Mutational analysis of a nanobody designed against a bAvd-like protein

The target was a bacterial bAvd-like domain-containing protein.

Target sequence: MAQYNHLPIFQLTYQLTLEIHRATHQFPREYKYTLGQKLKEIVFDVLDMIVEANSSEVKTEILEEARLKLERLRIHLRLANDLEILGLKRYEAFNRTLEEISKQLSGWLEWSKKKSG

Starting nanobody, numbered sequentially rather than by an antibody scheme: QVQLVESGGSLVQPGGSLRLSCAASGRTSSTGSMGWFRQAPGKEREFVAAIVWLSGFTNYADSAKGRFTLSRDNTKNTVYLQMNSLKPDDTAVYYCAADDLLLLLDREDDYDYWGQGTQVTVSS

Structure prediction before any mutation:
């Protein structure tokens, strides 16, 4: 458990998780428990998958699933911005953070394929 | 409302070292991010380094990597920029910036709060 604390991808995803919770806390009630809840569920899944991948010998499927979840997260954040419940500044900061996590995830996935292949 | 006060700017010889401080006041103890930017005469303000307060995670511009170190003191709400191996190209006004987002922020328009700046001059 503590070993993942030093991973940059974990640190970025943990910060993203905190900021998504702060953003969704400000959502209007009609979106808080629908779109807001979905955003929180997806980012928790990604964070959990990073922790699980760090503990697993075979990581490829977990990391590929995390990458798919990141894309779903991106889509739902765009929806929040299109509905004008997530402001442009926060939306753009989320997108830049997601891009960095995706880059690191892809690098980890390539490393994982070399090890099992 | 956040107020930022920079200090530590001075004249230093090439190869020297300098430590800048930025004290934040008016914030709650909640988390956020702080950064340093610099502007040389006739140039655009450019990113130097940033830290996310809660995690301590840092990022550095390429021109700062290996020479500058950003750190924080939670008890004083202060960040420090330790600048080593200073070059004449480092001559600039250094600005502290802050924002409430818990994300690494490396663009000028990411930051809502700015200090007045402190002059750093690297000259023989």
């Amino acid at each position: 458990m503590a070993q993942y604390n030093h991973l940059p991808i974990f640190q970025l995803t943990y910060q993203l998780t905190l900021e998504i919770h702060r953003a969704t806390h400000q959502f209007p009630r009609e979106y808080k428990y629908t779109l807001g809840q979905k955003l929180k569920e997806i980012v928790f899944d990604v964070l959990d998958m990073i922790v699980e991948a760090n503990s697993s010998e075979v990581k490829t499927e977990i990391l590929e699933e995390a990458r798919l979840k990141l894309e779903r997260l991106r889509i739902h954040l765009r929806l929040a911005n299109d509905l004008e419940i997530l402001g442009l500044k926060r939306y753009e900061a989320f997108n830049r953070t997601l891009e960095e996590i995706s880059k690191q995830l892809s690098g980890w996935l390539e490393w994982s394929k070399k090890k099992s292949g | 409302q956040v107020q930022l006060v920079e200090s530590g700017g001075s004249l230093v010889q090439p190869g020297g070292s300098l430590r800048l401080s930025c004290a934040a006041s008016g914030r709650t103890s909640s988390t956020g991010s702080m950064g340093w930017f610099r502007q040389a005469p006739g140039k655009e303000r450019e990113f130097v380094a940033a830290i996310v307060w809660l995690s301590g995670f840092t990022n550095y511009a390429d021109s700062a990597k290996g020479r500058f170190t950003l750190s924080r003191d939670n008890t004083k709400n202060t960040v420090y920029l330790q600048m080593n191996s200073l070059k004449p190209d480092d001559t600039a006004v250094y600005y502290c910036a802050a924002d409430d987002l818990l994300l690494l922020l490396d663009r000028e328009d990411d930051y809502d709060y700015w200090g007045q700046g402190t002059q750093v001059t690297v000259s023989s």

Every structure described here, and every gain, loss or lack of change in binding, was computed rather than measured.

Trial 1 introduced L102R + L105K into CDR3, and predicted binding was greatly reduced. Leu102 had rested against target Leu18 and Arg22 and made a backbone hydrogen bond to Glu19, while Leu105 only grazed target Ala93 and Arg96. The mutant could not be placed reliably on the target. Positive charges near two target arginines may have been unfavorable, but the two mutations were not tested separately.

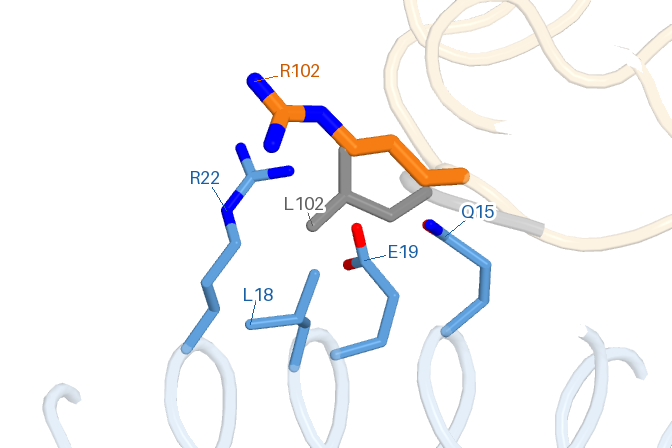
L102R is shown with target Gln15, Leu18, Glu19 and Arg22, with the old side chain in gray, the new one in orange and target residues in blue. Dashes in these pictures mark polar contacts in a single prediction; the discussion ignores those that don't recur across predictions.

In trial 2, the CDR2 mutation V52N was predicted to improve binding. Val52 had packed against target Gln15, and asparagine kept that contact while adding a hydrogen bond, suggesting that an amide suited this polar partner better than a hydrocarbon did. Nearby, binder Leu54 gained contact with target Leu18, and binder Ser55 with target Tyr14. This variant became the working design.

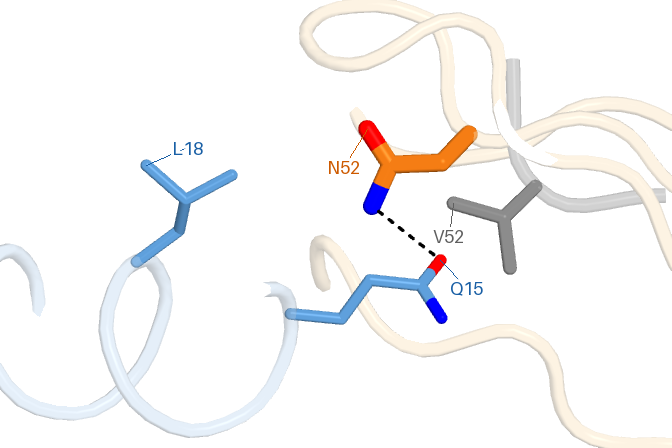
V52N is shown beside target Gln15 and Leu18.

Trial 3 tested F57V, also in CDR2, and predicted affinity decreased sharply. The phenylalanine ring had spanned Gln11, Tyr14 and Gln15 on a target helix, whereas valine reached only Gln11. The hydrogen bond from binder Asn52 to target Gln15 also disappeared. Valine is hydrophobic too, but it was probably too small to cover this surface.

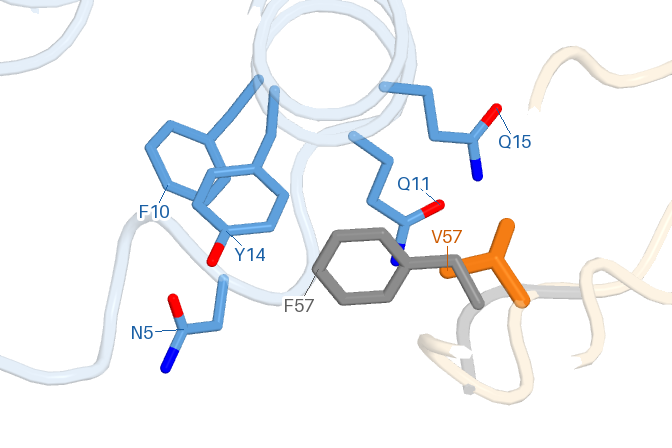
F57V is shown with target Asn5, Phe10, Gln11, Tyr14 and Gln15.

The F57T variant of trial 4 was expected to be a much weaker binder than the working design. No dependable model of the complex emerged, so the threonine's contacts could not be assigned. Threonine resembles valine in size and branching, and presumably could not replace the ring against target Gln11, Tyr14 and Gln15 either.

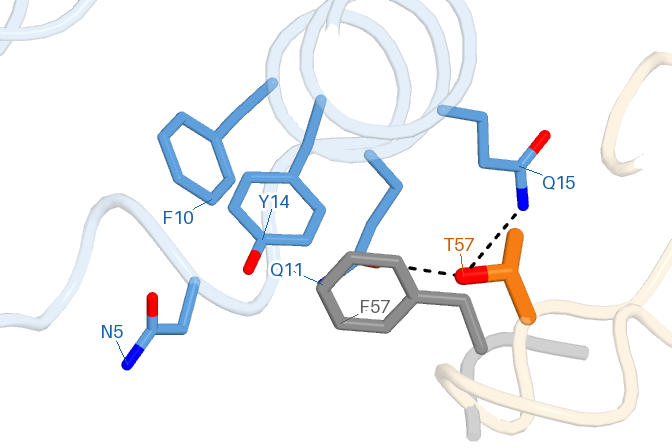
F57T is viewed among target residues including Gln11, Tyr14 and Gln15.

Trial 5 combined L105Y + D112L in CDR3 and was far inferior by the score. Leu105 had contacted target Ala93; tyrosine lay against both Ala93 and Arg96 and formed hydrogen bonds to the Ala93 backbone and to Thr97. However, replacing Asp112 removed a salt bridge to target Lys89, and binder Asn52 lost its packing against target Gln15. These losses may have outweighed the tyrosine's new contacts, although its effect alone remained unknown.

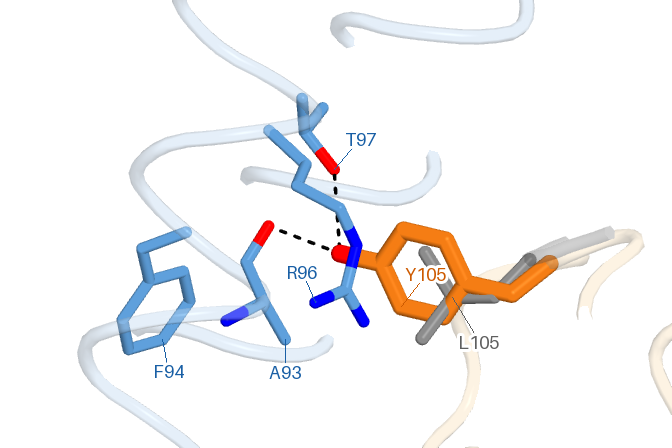
L105Y is shown with target Ala93, Phe94, Arg96 and Thr97.

With L105T + R107Q in trial 6, predicted binding was strongly reduced. Glutamine removed the positive charge that binder Arg107 had held near target Arg96, while still packing against that residue. Thr105, however, gave up the leucine's contact with target Ala93 and scarcely reached Arg96. Binder Leu54 and Leu101 also lost contact with target Leu18 and Arg90, respectively. Any relief of charge repulsion was apparently too small to offset the lost packing.

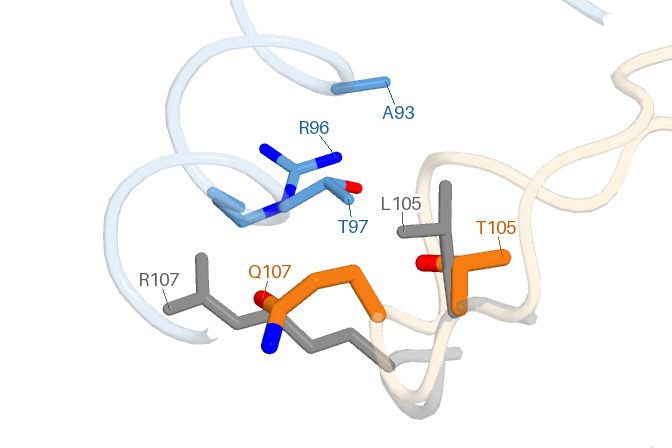
L105T + R107Q is shown with target Ala93, Arg96 and Thr97.

Trial 7 made the CDR2 mutation S55M, and predicted affinity increased. Like serine, methionine lay against target Tyr14, where its longer, nonpolar side chain may have fitted the aromatic ring better. Binder Leu102 gained packing against target Glu19, and binder Leu103 against target Thr97. In exchange, binder Asn52 and Leu54 lost their packing against target Gln15 and Leu18, and binder Asp100 lost its backbone hydrogen bond to target Arg22. These mixed changes pointed to no single cause. S55M joined V52N in the working design.

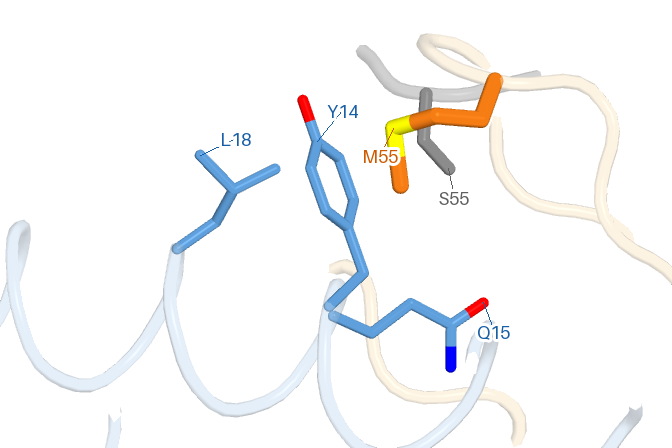
S55M is shown beside target Tyr14, Gln15 and Leu18.

D106T, in trial 8, left predicted binding essentially unchanged. Neither aspartate nor threonine at this CDR3 position engaged the target consistently, which fitted the neutral result. Binder Leu105 gained contact with target Ala93, while binder Leu103 lost contact with target Thr97. The mutation was not retained.

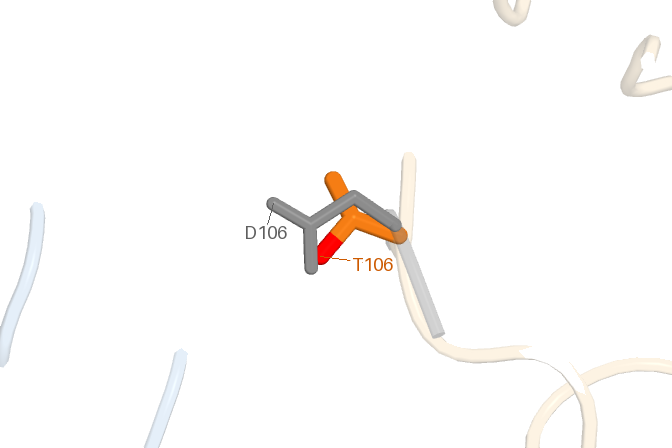
D106T is shown with no target residue near enough to be drawn.

In trial 9, the CDR3 pair D100Y + L101R was predicted to impair binding. Asp100 had made only marginal contact, whereas tyrosine packed against and hydrogen-bonded to target Arg90 and made a backbone hydrogen bond to Arg22. Arg101 kept the leucine's contact with target Glu19 and bonded to the backbone of target Lys89, but brought a positive charge close to that lysine. Among other shifts, the salt bridge from binder Asp99 to target Lys89 and the hydrogen bond from binder Asn52 to target Gln15 were lost. A poorer charge balance around the lysine was one plausible explanation.

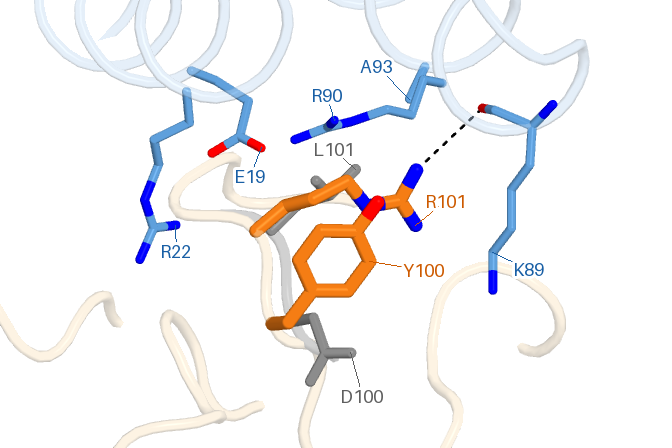
D100Y + L101R is shown with target Glu19, Arg22, Lys89, Arg90 and Ala93.

Trial 10 tested F57N, which was far inferior by the score. Where phenylalanine had covered target Gln11, Tyr14 and Gln15, asparagine merely brushed the two glutamines. Binder Asp100 recovered its backbone hydrogen bond to target Arg22, but binder Asn52 lost its hydrogen bond, and Leu102 and Leu103 each lost some packing. Together with valine and threonine, this suggested that smaller side chains served poorly here regardless of polarity.

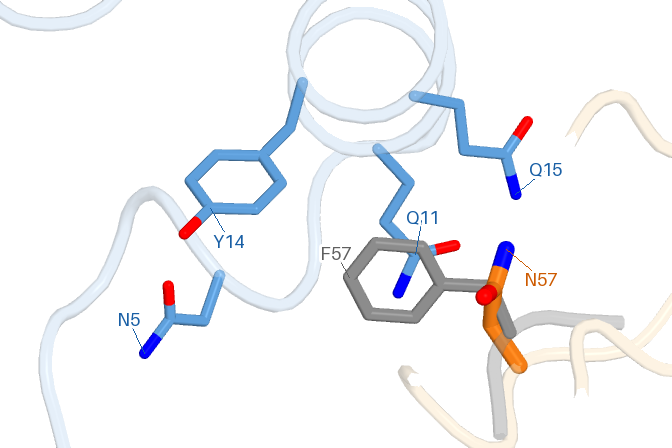
F57N is shown with target Asn5, Gln11, Tyr14 and Gln15.

The S33V + M55T variant of trial 11 was expected to be a stronger binder. Thr55 preserved the methionine's contact with target Tyr14 and added a hydrogen bond to Gln15, consistent with a side chain bearing both a methyl and a hydroxyl group. Binder Asn52, Asp100 and Leu101 gained interactions with target Gln15, Arg22 and Lys89, respectively, while the packing gained in trial 7 was lost. Position 33, in CDR1, had no persistent target contact before or after, but an indirect contribution could not be excluded. Both mutations entered the working design.

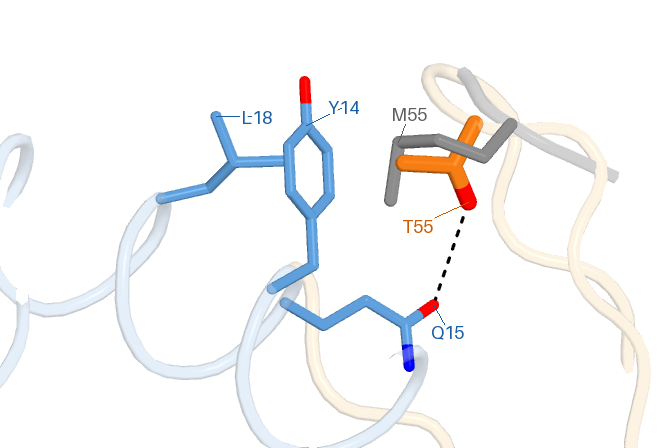
M55T is shown beside target Tyr14, Gln15 and Leu18.

Trial 12 introduced L101Y, and predicted affinity decreased markedly. Tyrosine contacted the same target residues as leucine had, namely Glu19, Lys89 and Arg90, although binder Leu103 lost contact with target Gln15. The larger ring may have displaced the loop, but the contacts did not account for so large an effect.

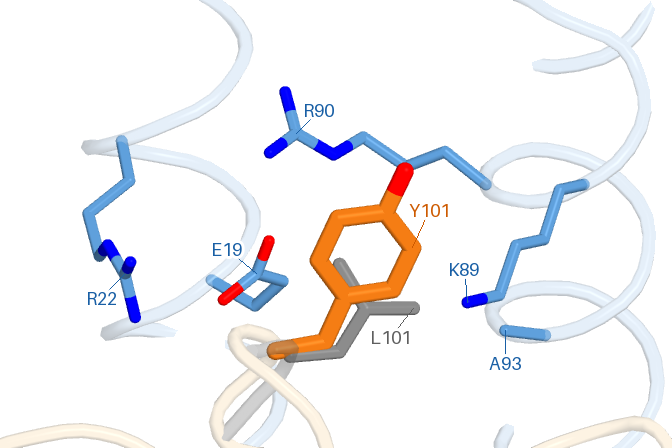
L101Y is viewed with target Glu19, Arg22, Lys89, Arg90 and Ala93.

For D112H in trial 13, predicted binding was reduced. Aspartate had formed a salt bridge with target Lys89, whereas histidine, which is mostly uncharged at neutral pH, hardly met the lysine. No other contact changed, so this supported the value of the charge pair more directly than trial 5 had.

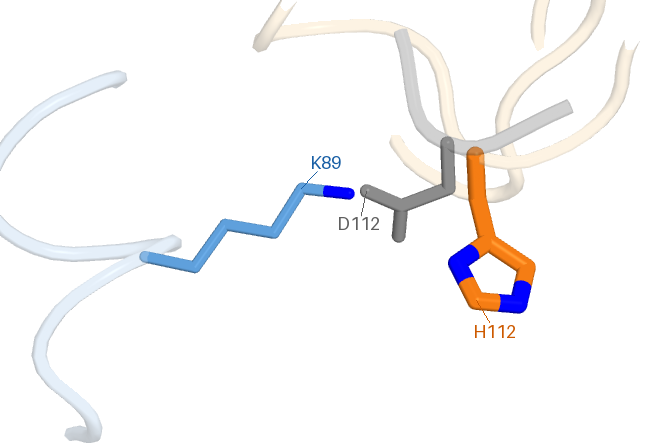
D112H is shown beside target Lys89.

Trial 14 paired F57Y + L102F and was inferior to the working design by the score. Tyr57 stayed against target Gln11 and Gln15 but no longer packed against Tyr14. Phe102 kept the leucine's interactions and added packing against target Glu19, while binder Leu101 lost contact with target Lys89. The added hydroxyl may have shifted the ring at position 57, but either mutation could have been responsible.

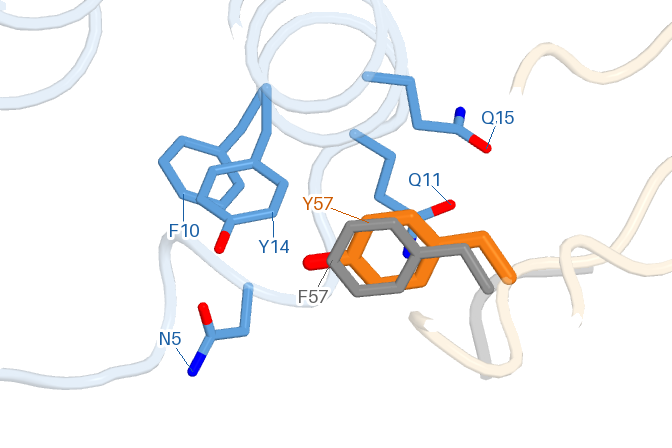
F57Y is shown with target Asn5, Phe10, Gln11, Tyr14 and Gln15.

In trial 15, D100W was predicted to impair binding severely. Tryptophan retained the backbone hydrogen bond to target Arg22 and added contact with Arg90. Further along CDR3, Leu103 and Leu104 left target Gln15 and reached Thr97, the former also touching target Leu16, and binder Leu105 lost target Ala93. The bulky ring seemed to have pushed the leucine-rich loop into a less favorable position.

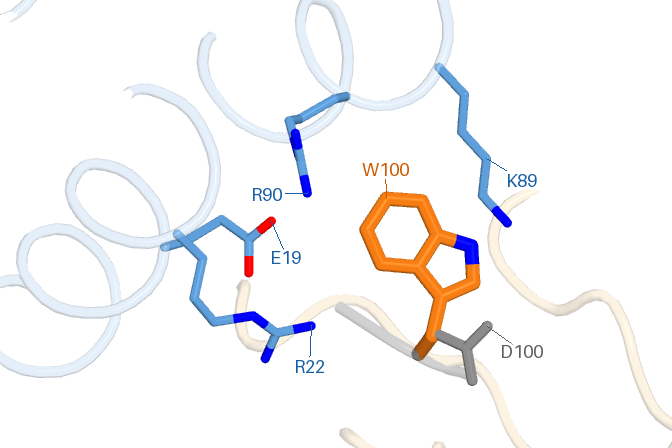
D100W is shown with target Glu19, Arg22, Lys89 and Arg90.

Trial 16 tested L103S, giving a variant expected to be a much weaker binder. Leu103 had bridged two helical stretches of the target, touching Gln15 and Glu19 on one and Ala93 and Phe94 on the other. Serine made only a glancing contact with target Thr97, and binder Leu101 lost contact with target Glu19. A small polar side chain probably left the space between the helices unfilled.

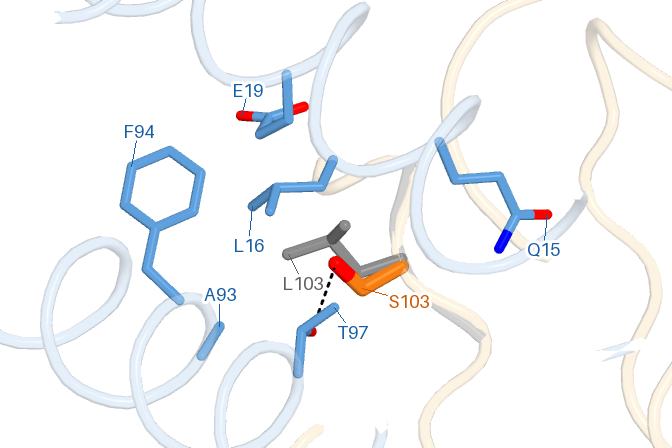
L103S is shown among target Gln15, Leu16, Glu19, Ala93, Phe94 and Thr97.

The best design overall came from trial 11. It differed from the starting nanobody by S33V + V52N + S55T, and its predicted binding was greatly improved, with a confidently modelled interface.

Final sequence: QVQLVESGGSLVQPGGSLRLSCAASGRTSSTGVMGWFRQAPGKEREFVAAINWLTGFTNYADSAKGRFTLSRDNTKNTVYLQMNSLKPDDTAVYYCAADDLLLLLDREDDYDYWGQGTQVTVSS

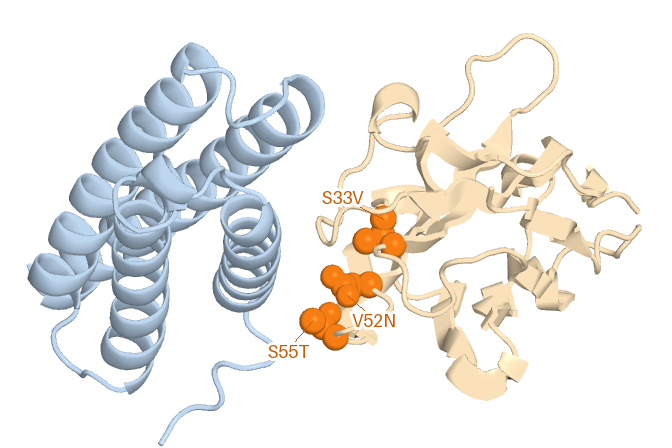
The final complex is shown with the target in pale blue, the binder in pale orange and the side chains that differ from the start as orange spheres.

Overall, the predictions favored a binder whose CDR2 covered target Gln11, Tyr14 and Gln15 with Phe57 and offered Gln15 compact hydrogen-bonding partners, Asn52 and Thr55, the latter tested only alongside Val33. In CDR3 they favored leucines at positions 101 to 103, with Leu103 spanning the target helices, and acidic residues facing the target's basic ones: Asp99 and Asp112 opposite Lys89, and Asp110 opposite Arg96. They disfavored smaller side chains at binder positions 57 and 103, bulky aromatics at 100 and 101, and loss of the negative charge at 112. Variants that added positive charge to the leucine-rich loop also fared poorly, though each carried two mutations. New contacts were generally not worth making when they came at the cost of these salt bridges or disturbed the seating of that loop.